User: The target is L-threonylcarbamoyladenylate synthase.

Target sequence: MNEMIKEEIQKTVKVLKNGGVILYPTDTVWGLGCDALNARAVDKIYKIKKRQESKSLIILLNSFEALNEYVQKVPEIAEDLISSIEKPVTVIYDNARNLPRNVSAPDGTIAIRVVRDEFCKNLISALGHPLVSSSANISGEPTPLVFSQIAPDIINKVDYCVQLYHDQFNQAKASTIIRLFSNGDYKVIRD

Starting minibinder: SPTLEDIQESLRELADDYFKKYAKTLSAREAAAETVKVLRYVIQAYHDVAVKQGMEDPAELLQRYQSFSDDELIYEFFSSLGYLKLLQ

Modelled complex:
């Protein structure tokens, strides 16, 4: 891993461990994020987004194995299903566990993306916890494709903005979204 | 990497959002003028990134948009509802 990237990850992890909110690049769009296990930091995300807590956030994991920590019964099809899709994939699982109540939906479901990009993988590994991810915009407003066009209101409210990849388009406009039920049935919500 | 359609859709979504916001306090013509100013900044920012990333087709598309008149940008990016308000 590049020394500059390693140093940036260490700076970012310090902020996250102190309950900070970050703006960071993901395998889709720039995200507002925090340590997913820190309920107070999650509340900050909702406030910045002007988002109702009834609309759950996405959490990012760095491996399929990590799903077992946060989903009580991961269907056997999950890894094969996700691996069969070329685009970044967000899956909505039943029976969230080991997460603050304000991260999962009121019905106990949880939206999770197992990230494929090296930056987020390494950031999650160094933090040792899942990351919250939400698009870098006020809820209901469009998300621009480049860092420089993220609203100043968002940038001014985060505790740290990752200083990498400012001169690149987002890697994807959106993820595929799949609802995966505990019995193994699934439904494509957004392709 | 975004497709050409992704770039176009992003610009249309931004135009719709800004036009609606400006139209709350401005006339339709004034709201359109303010929205076009925002679109020109975003088009420039997207073009700069496309060039830095070596994305030839996006860079060409965005360079063409940089040469558009205000009316051409309105025609290209404003929703049907926004366009109809300008006719009134």
């Amino acid at each position: 891993m590049n020394e500059m990237i390693k140093e940036e990850i260490q700076k970012t992890v310090k902020v996250l461990k102190n309950g900070g909110v970050i703006l960071y690049p993901t395998d889709t769009v720039w995200g507002l994020g925090c340590d997913a296990l820190n309920a107070r930091a999650v509340d900050k995300i909702y406030k910045i987004k002007k988002r109702q807590e009834s609309k759950s956030l996405i959490i990012l994991l760095n491996s399929f194995e990590a799903l077992n920590e946060y989903v009580q019964k991961v269907p056997e099809i999950a890894e094969d299903l996700i691996s069969s899709i070329e685009k970044p994939v967000t899956v909505i699982y039943d029976n969230a566990r080991n997460l603050p109540r304000n991260v999962s939906a009121p019905d106990g479901t949880i939206a999770i993306r197992v990230v494929r990009d090296e930056f987020c993988k390494n950031l999650i590994s160094a933090l040792g916890h899942p990351l919250v991810s939400s698009s870098a915009n006020i809820s209901g407003e469009p998300t621009p494709l480049v860092f420089s066009q993220i609203a100043p209101d968002i940038i001014n409210k985060v505790d740290y903005c990752v200083q990498l990849y400012h001169d690149q388009f987002n890697q994807a406009k959106a993820s595929t979204i799949i609802r995966l039920f505990s019995n193994g049935d699934y439904k494509v919500i957004r392709d | 990497s975004p497709t050409l359609e992704d770039i176009q859709e992003s610009l249309r979504e931004l135009a719709d959002d800004y036009f609606k916001k400006y139209a709350k306090t401005l006339s339709a013509r004034e709201a359109a003028a303010e929205t076009v100013k925002v679109l020109r900044y975003v088009i420039q920012a997207y073009h700069d990134v496309a060039v830095k990333q070596g994305m030839e087709d996006p860079a060409e598309l965005l360079q063409r948009y940089q040469s558009f008149s205000d009316d051409e940008l309105i025609y290209e990016f404003f929703s049907s509802l926004g366009y109809l308000k300008l006719l009134q």

Expert: All structures and effects on binding here are computed predictions, not measurements.

User: What consequence does Y46L in the binder have for binding to the target?

Expert: Binding is predicted to become far weaker, so the starting design stays as the baseline. The binder's Tyr46, in helix 2, rests against the target's Leu145, Val146 and Phe169 and hydrogen-bonds to the Leu145 backbone. With leucine, the binder has no reliable placement. Leucine lacks both the ring and the hydroxyl, and either loss could matter.

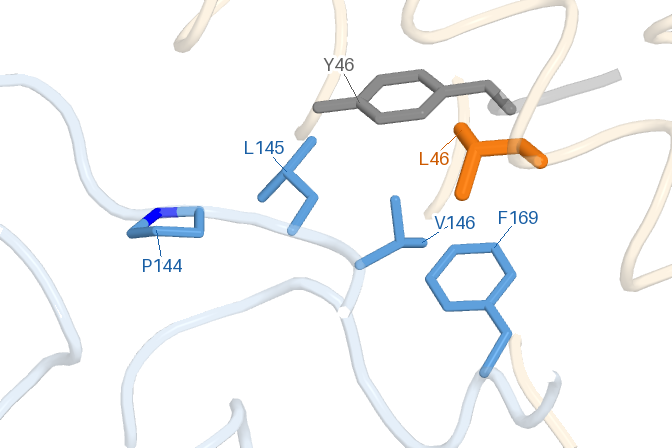
Y46L near target Leu145, Val146 and Phe169, with the old side chain gray, the new one orange and target residues blue. These views use one predicted model apiece and draw its polar contacts as dashes; the text goes by what most predictions agree on, which may be fewer bonds.

User: True or false: P2V strengthens predicted binding.

Expert: True, predicted binding improves, and P2V joins the baseline. Pro2, in the binder's N-terminal loop, touches target Phe169. Valine keeps that contact and adds target Asn170, while binder Ile7 also comes against Phe169. Removing proline's backbone constraint may let this end settle closer to the target loop while staying nonpolar.

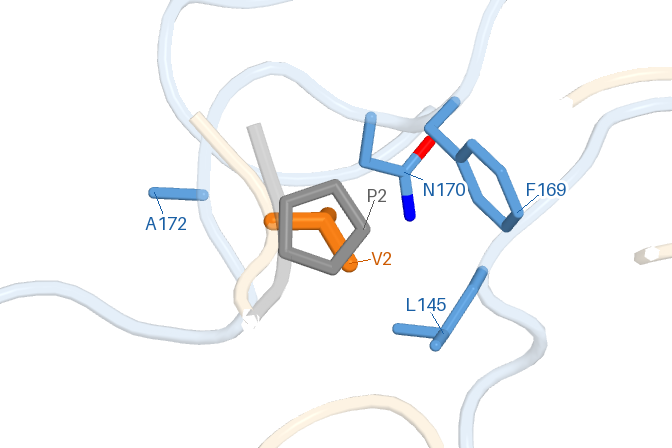
P2V beside target Phe169, Asn170 and Ala172.

User: If S10E went into the binder, would the complex be more or less stable?

Expert: Far less stable, by prediction, so Ser10 stays. This small helix 1 residue lies against target Leu145, and the glutamate variant finds no convincing binding mode. A longer, charged side chain probably fits poorly against that hydrophobic neighbor, where it would have to shed water.

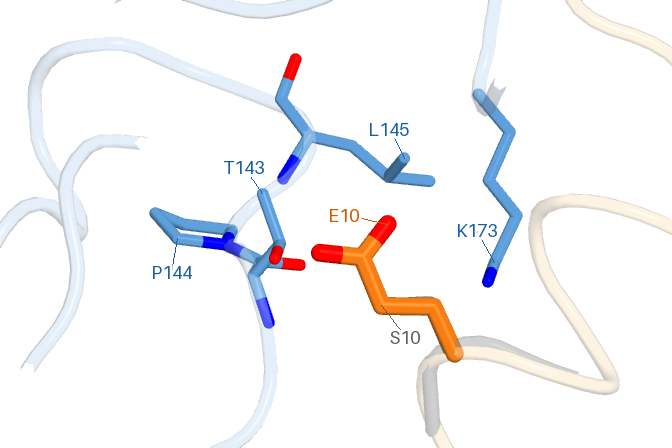
S10E overlaid on the baseline pose, near target Pro144, Leu145 and Lys173.

User: What does V49Y do to binding?

Expert: Modelled binding becomes much weaker, and the mutation is dropped. Val49 in binder helix 2 nestles among the target's Val146, Asp167, Gln168 and Phe169. With tyrosine, the arrangement of the complex is uncertain. The likely cause is crowding, since a space that suits compact valine may not admit a large ring.

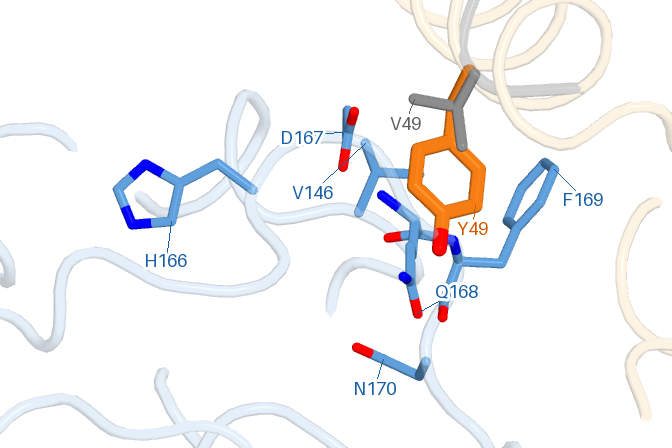
V49Y overlaid on the baseline pose, among target Val146, Asp167, Gln168 and Phe169.

User: True or false: A50G is expected to strengthen binding.

Expert: False; it is expected to get far weaker, so Ala50 remains. This helix 2 alanine meets target Phe169, and with glycine no dependable complex emerges. Glycine removes the methyl group and tends to destabilize helices, so both the contact and its support may suffer.

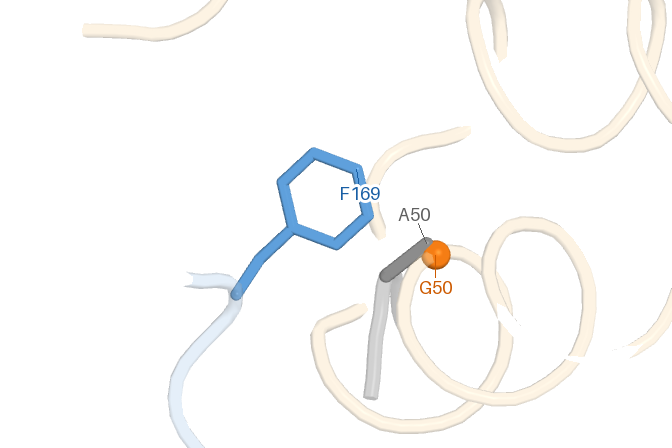
A50G next to target Phe169.

User: Would A50I make the complex more or less stable?

Expert: Much less stable in the prediction, and the baseline keeps alanine. Isoleucine offers target Phe169 more hydrophobic surface, yet the binder can no longer be placed with confidence. Taken with the glycine trial, this suggests a snug fit with room for a methyl group and little more.

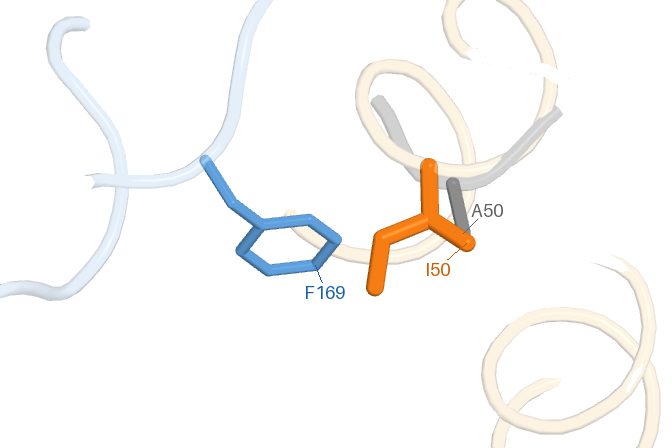
A50I superimposed on the baseline pose beside target Phe169.

User: What consequence does K52N have for binding?

Expert: Essentially none is predicted, so Lys52 is retained. Lysine and asparagine both only graze target Asp167 from helix 2. Elsewhere, binder Ile7 shifts from target Phe169 to Leu145. Position 52 seems peripheral, with its positive charge contributing little despite the nearby acid.

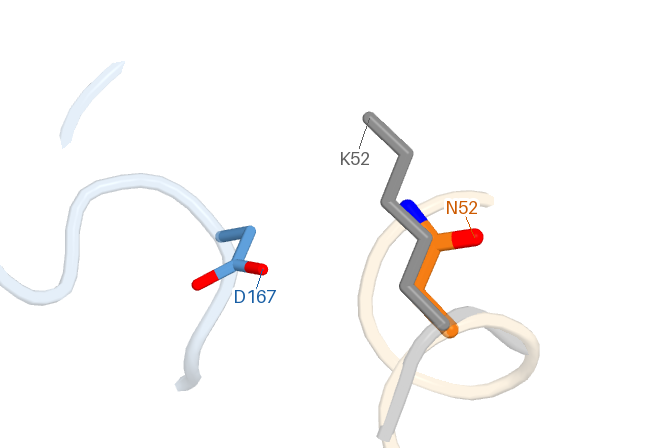
K52N near target Asp167.

User: True or false: I7K improves modelled binding.

Expert: False; modelled binding gets far weaker, and Ile7 stays. In the baseline, this helix 1 residue leans on target Phe169, whereas the lysine variant has no well-defined docking position. Putting a charge into the nonpolar cluster around that ring is probably costly.

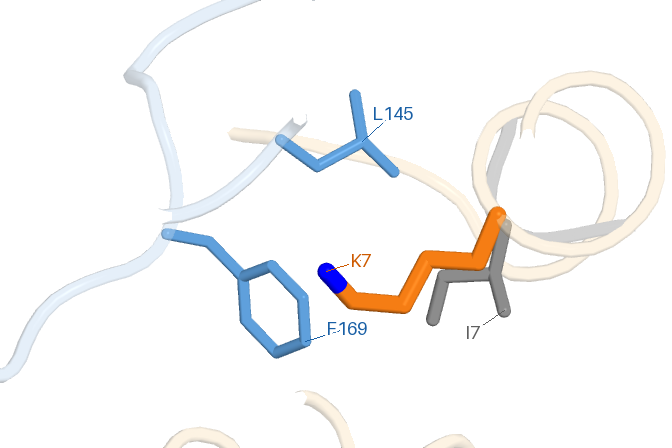
I7K overlaid on the baseline pose, with target Leu145 and Phe169.

User: With Q53D in the binder, would the complex be more or less stable?

Expert: Far less stable, as computed, so the mutation is not kept. Gln53 in binder helix 2 lies along target Gln168 and hydrogen-bonds to the backbone of Phe169. Aspartate leaves the binding geometry unresolved. It is shorter, negatively charged and lacks the amide's hydrogen-bond donor, so it plausibly cannot maintain that backbone link.

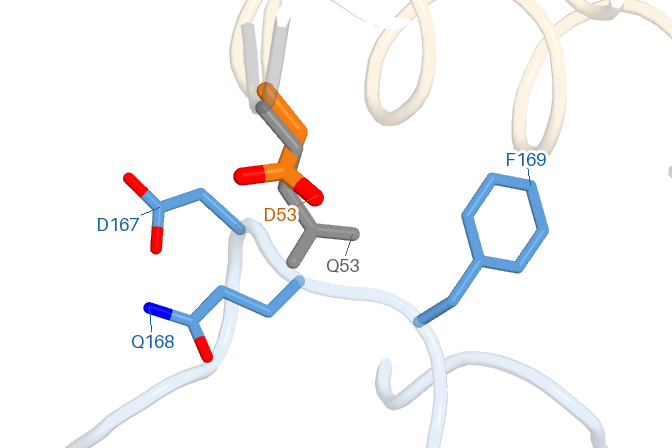
Q53D beside target Asp167, Gln168 and Phe169.

User: How does L14T affect binding?

Expert: Predicted binding becomes weaker, leaving the baseline as it is. Leu14 in binder helix 1 sits against target Pro142, while threonine only brushes Pro142 and Gln149. Other contacts rearrange: binder Tyr18 reaches Pro142, Tyr41 bonds to the target's Ser148 backbone, and Tyr46 trades its bond to the Leu145 backbone for one to Gln149. Binder Lys21 and Ala45 lose their packing against target Glu141 and Gln149, respectively. The smaller, more polar threonine probably covers the proline too poorly.

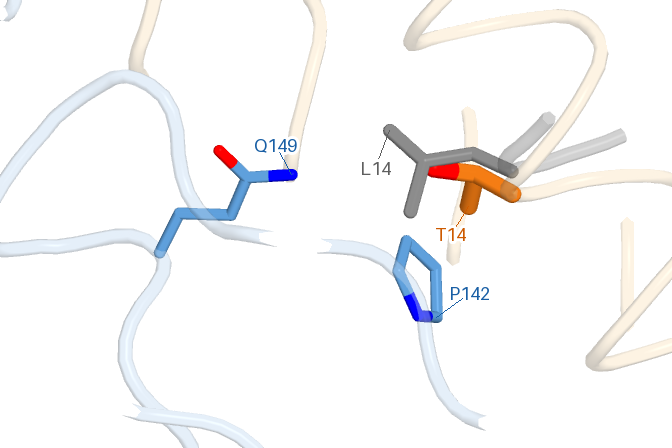
L14T with target Pro142 and Gln149.

User: True or false: Y46M strengthens computed binding.

Expert: False; computed binding gets much weaker, so Tyr46 stays. Tyrosine's contacts with target Leu145, Val146 and Phe169 give way to an uncertain placement of the binder. Flexible methionine fares as leucine does, which suggests that hydrophobicity alone is insufficient. Neither trial separates the value of the ring from that of its hydrogen bond.

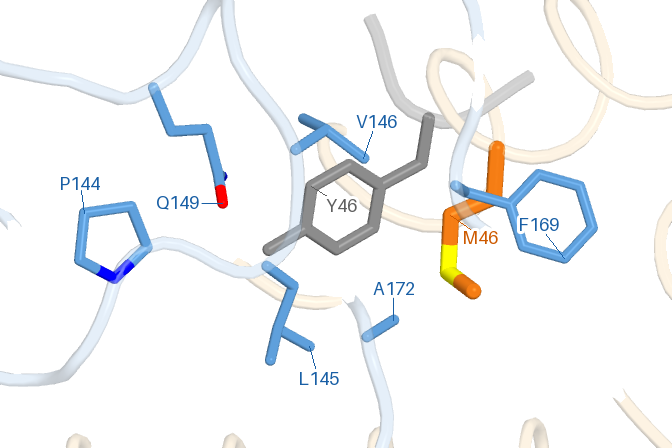
Y46M among target Leu145, Val146, Gln149 and Phe169.

User: If V42I went in, would the complex gain or lose stability?

Expert: It is predicted to lose stability, and Val42 remains. This helix 2 valine only skims target Gln149 in the baseline, and isoleucine makes fuller contact. Binder Leu14 gains target Pro144, and Gln53 bonds to the target's Asp167 backbone. However, binder Ser1 loses its backbone bond to target Gln171, Val2 leaves Asn170, and Asp6 moves from Lys173 to Ala172. The extra bulk may shift the binder at the expense of its N-terminal contacts.

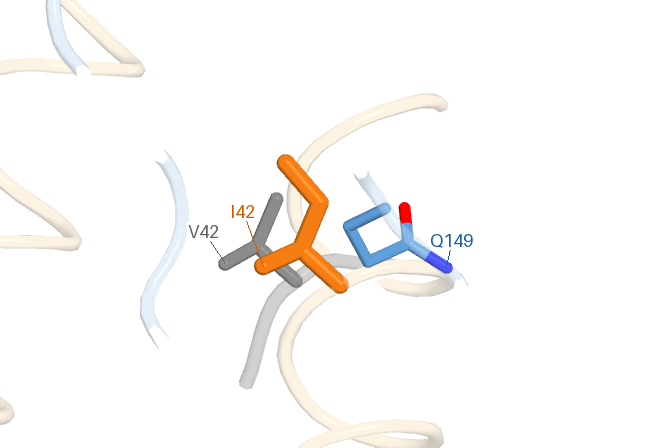
V42I beside target Gln149.

User: What consequence does E9G have for binding?

Expert: Binding is expected to weaken, so Glu9 is kept. This helix 1 glutamate rests against target Lys173, while glycine makes no lasting target contact. Binder Lys21 also stops packing against target Glu141. Losing an acidic side chain beside a lysine could explain the result, as could a more flexible helix.

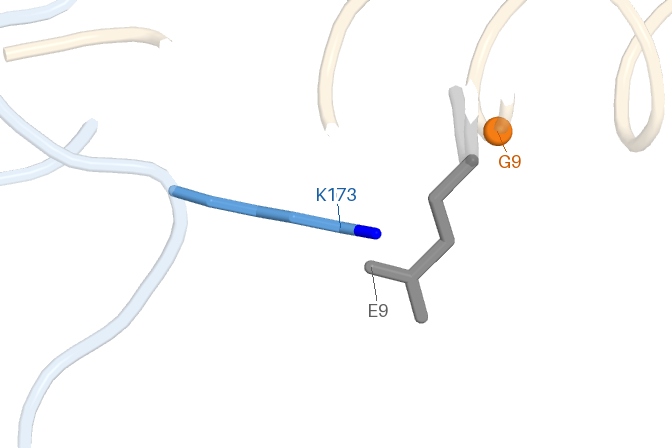
E9G near target Lys173.

User: True or false: Y41R strengthens predicted binding.

Expert: True, predicted binding improves, and the baseline now carries P2V and Y41R. Tyr41 in binder helix 2 lies against target Gln149, and arginine replaces that contact with a hydrogen bond to the same residue. A flexible polar side chain may suit this amide better than an aromatic ring, though the bond itself need not be the cause.

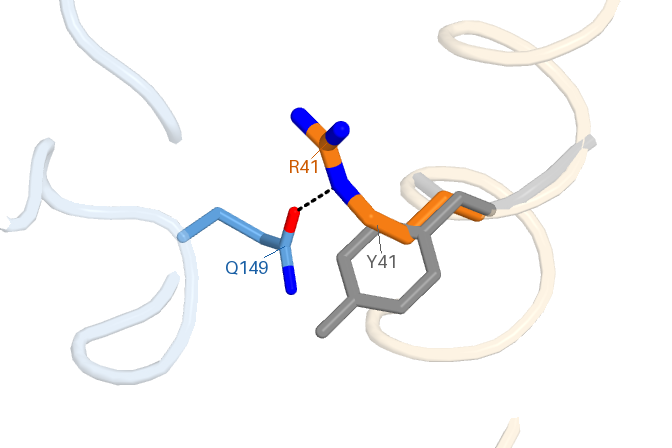
Y41R next to target Gln149.

User: Would V42L leave the complex more or less stable?

Expert: Less stable, as modelled, so valine stays. Both side chains touch target Gln149. As with isoleucine, binder Leu14 gains target Pro144 and Gln53 bonds to the Asp167 backbone, while Ser1 loses its bond to Gln171. Target Lys173 also loses its contact with binder Asp6 and its salt bridge with Glu13. Both larger residues thus appear to disturb contacts far from position 42.

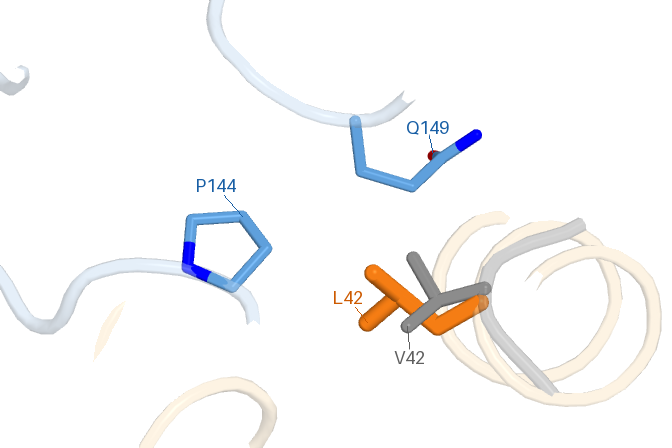
V42L with target Pro144 and Gln149.

User: What does R41T do to binding?

Expert: Predicted binding is about unchanged, and Arg41 stays in the baseline. Threonine gives up the hydrogen bond and scarcely reaches target Gln149, and binder Val42 loses its contact there too. The bond therefore seems dispensable, and the earlier gain may owe more to removing tyrosine.

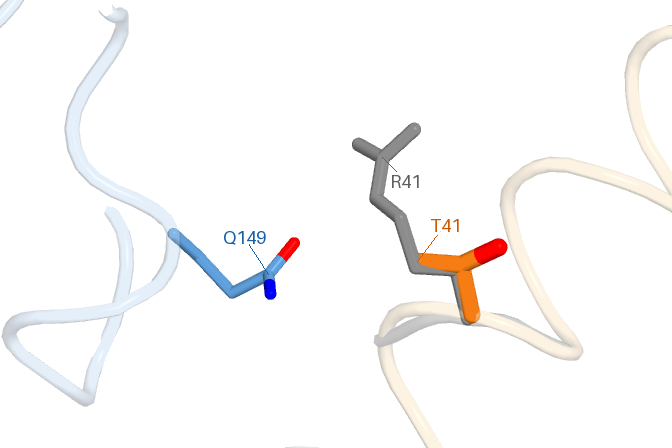
R41T beside target Gln149.

User: True or false: L14Y is expected to strengthen binding.

Expert: True, it is expected to improve, and L14Y enters the baseline. Tyrosine sits against target Pro142 as leucine does, while binder Val42 loses its packing against target Gln149. These contacts alone do not explain the gain. Aromatic rings often stack favorably on proline, which is one possible reason.

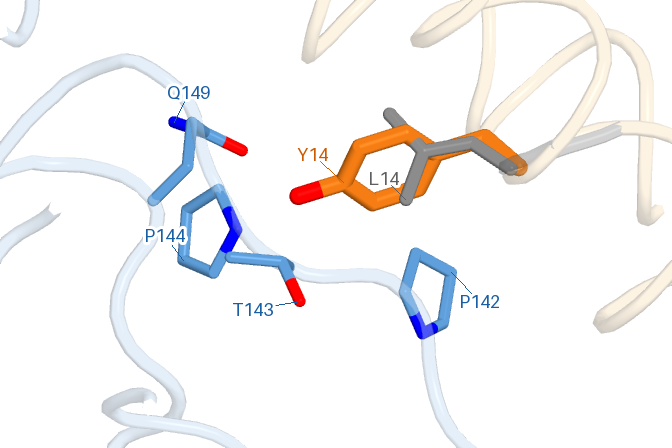
L14Y near target Pro142, Thr143 and Pro144.

User: If Y14Q went into the binder, would the complex be more or less stable?

Expert: Less stable by prediction, so Tyr14 is retained. Glutamine still touches target Pro142, so the difference presumably lies in the quality of the contact. A polar amide offers proline less nonpolar surface than an aromatic ring, in keeping with the threonine result.

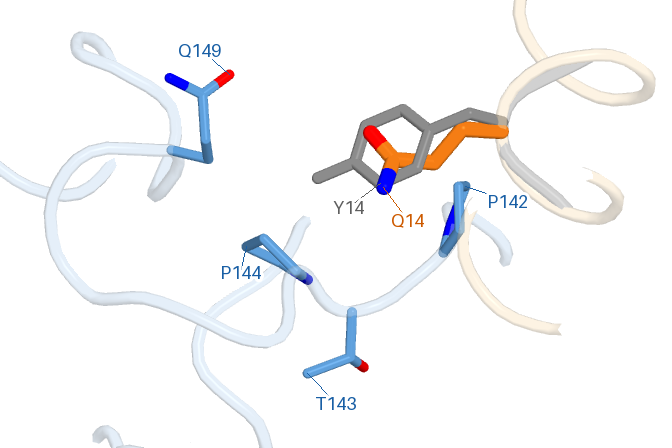
Y14Q near target Pro142, Thr143 and Pro144.

User: Which design ranks best overall?

Expert: The one carrying P2V, L14Y and Y41R. Its predicted binding is far better than that of the starting design, and its interface is modelled with confidence.

Its sequence: SVTLEDIQESLREYADDYFKKYAKTLSAREAAAETVKVLRRVIQAYHDVAVKQGMEDPAELLQRYQSFSDDELIYEFFSSLGYLKLLQ

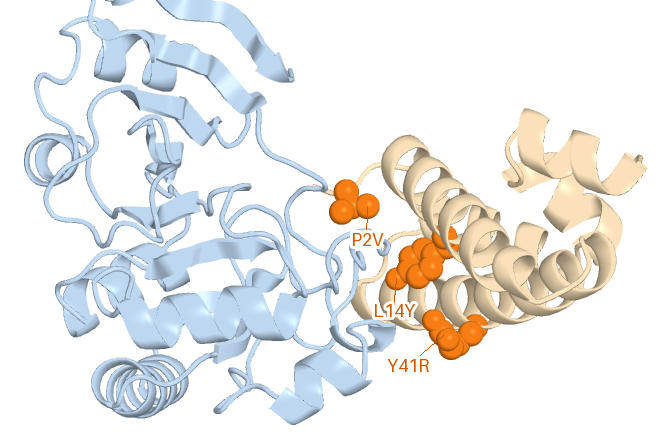
The whole final complex, with the target pale blue, the binder pale orange and the side chains from P2V, L14Y and Y41R as orange spheres.

User: What does this target want from a binder?

Expert: The predictions favor a closely fitted, nonpolar surface against the target's loop residues Leu145, Val146 and Phe169. On the binder, that means hydrophobic Ile7, small Ser10, aromatic Tyr46, compact Val49 and the methyl group of Ala50, with Tyr46 and Gln53 hydrogen-bonding to the target backbone.

Around this core, they favor valine over proline at binder position 2, tyrosine at 14 against target Pro142, and Glu9 beside target Lys173. Binder Glu13 forms a salt bridge with that lysine, though no trial tests it. There is more freedom at 41, where arginine and threonine fare alike, and at 52, where lysine and asparagine do.

The predictions argue against charged replacements at 7 and 10, extra bulk at 42, 49 and 50, glycine at 9 and 50, and small or amide-bearing polar residues at 14. They also strongly disfavor swapping Tyr46 for an aliphatic side chain or shortening Gln53 to aspartate.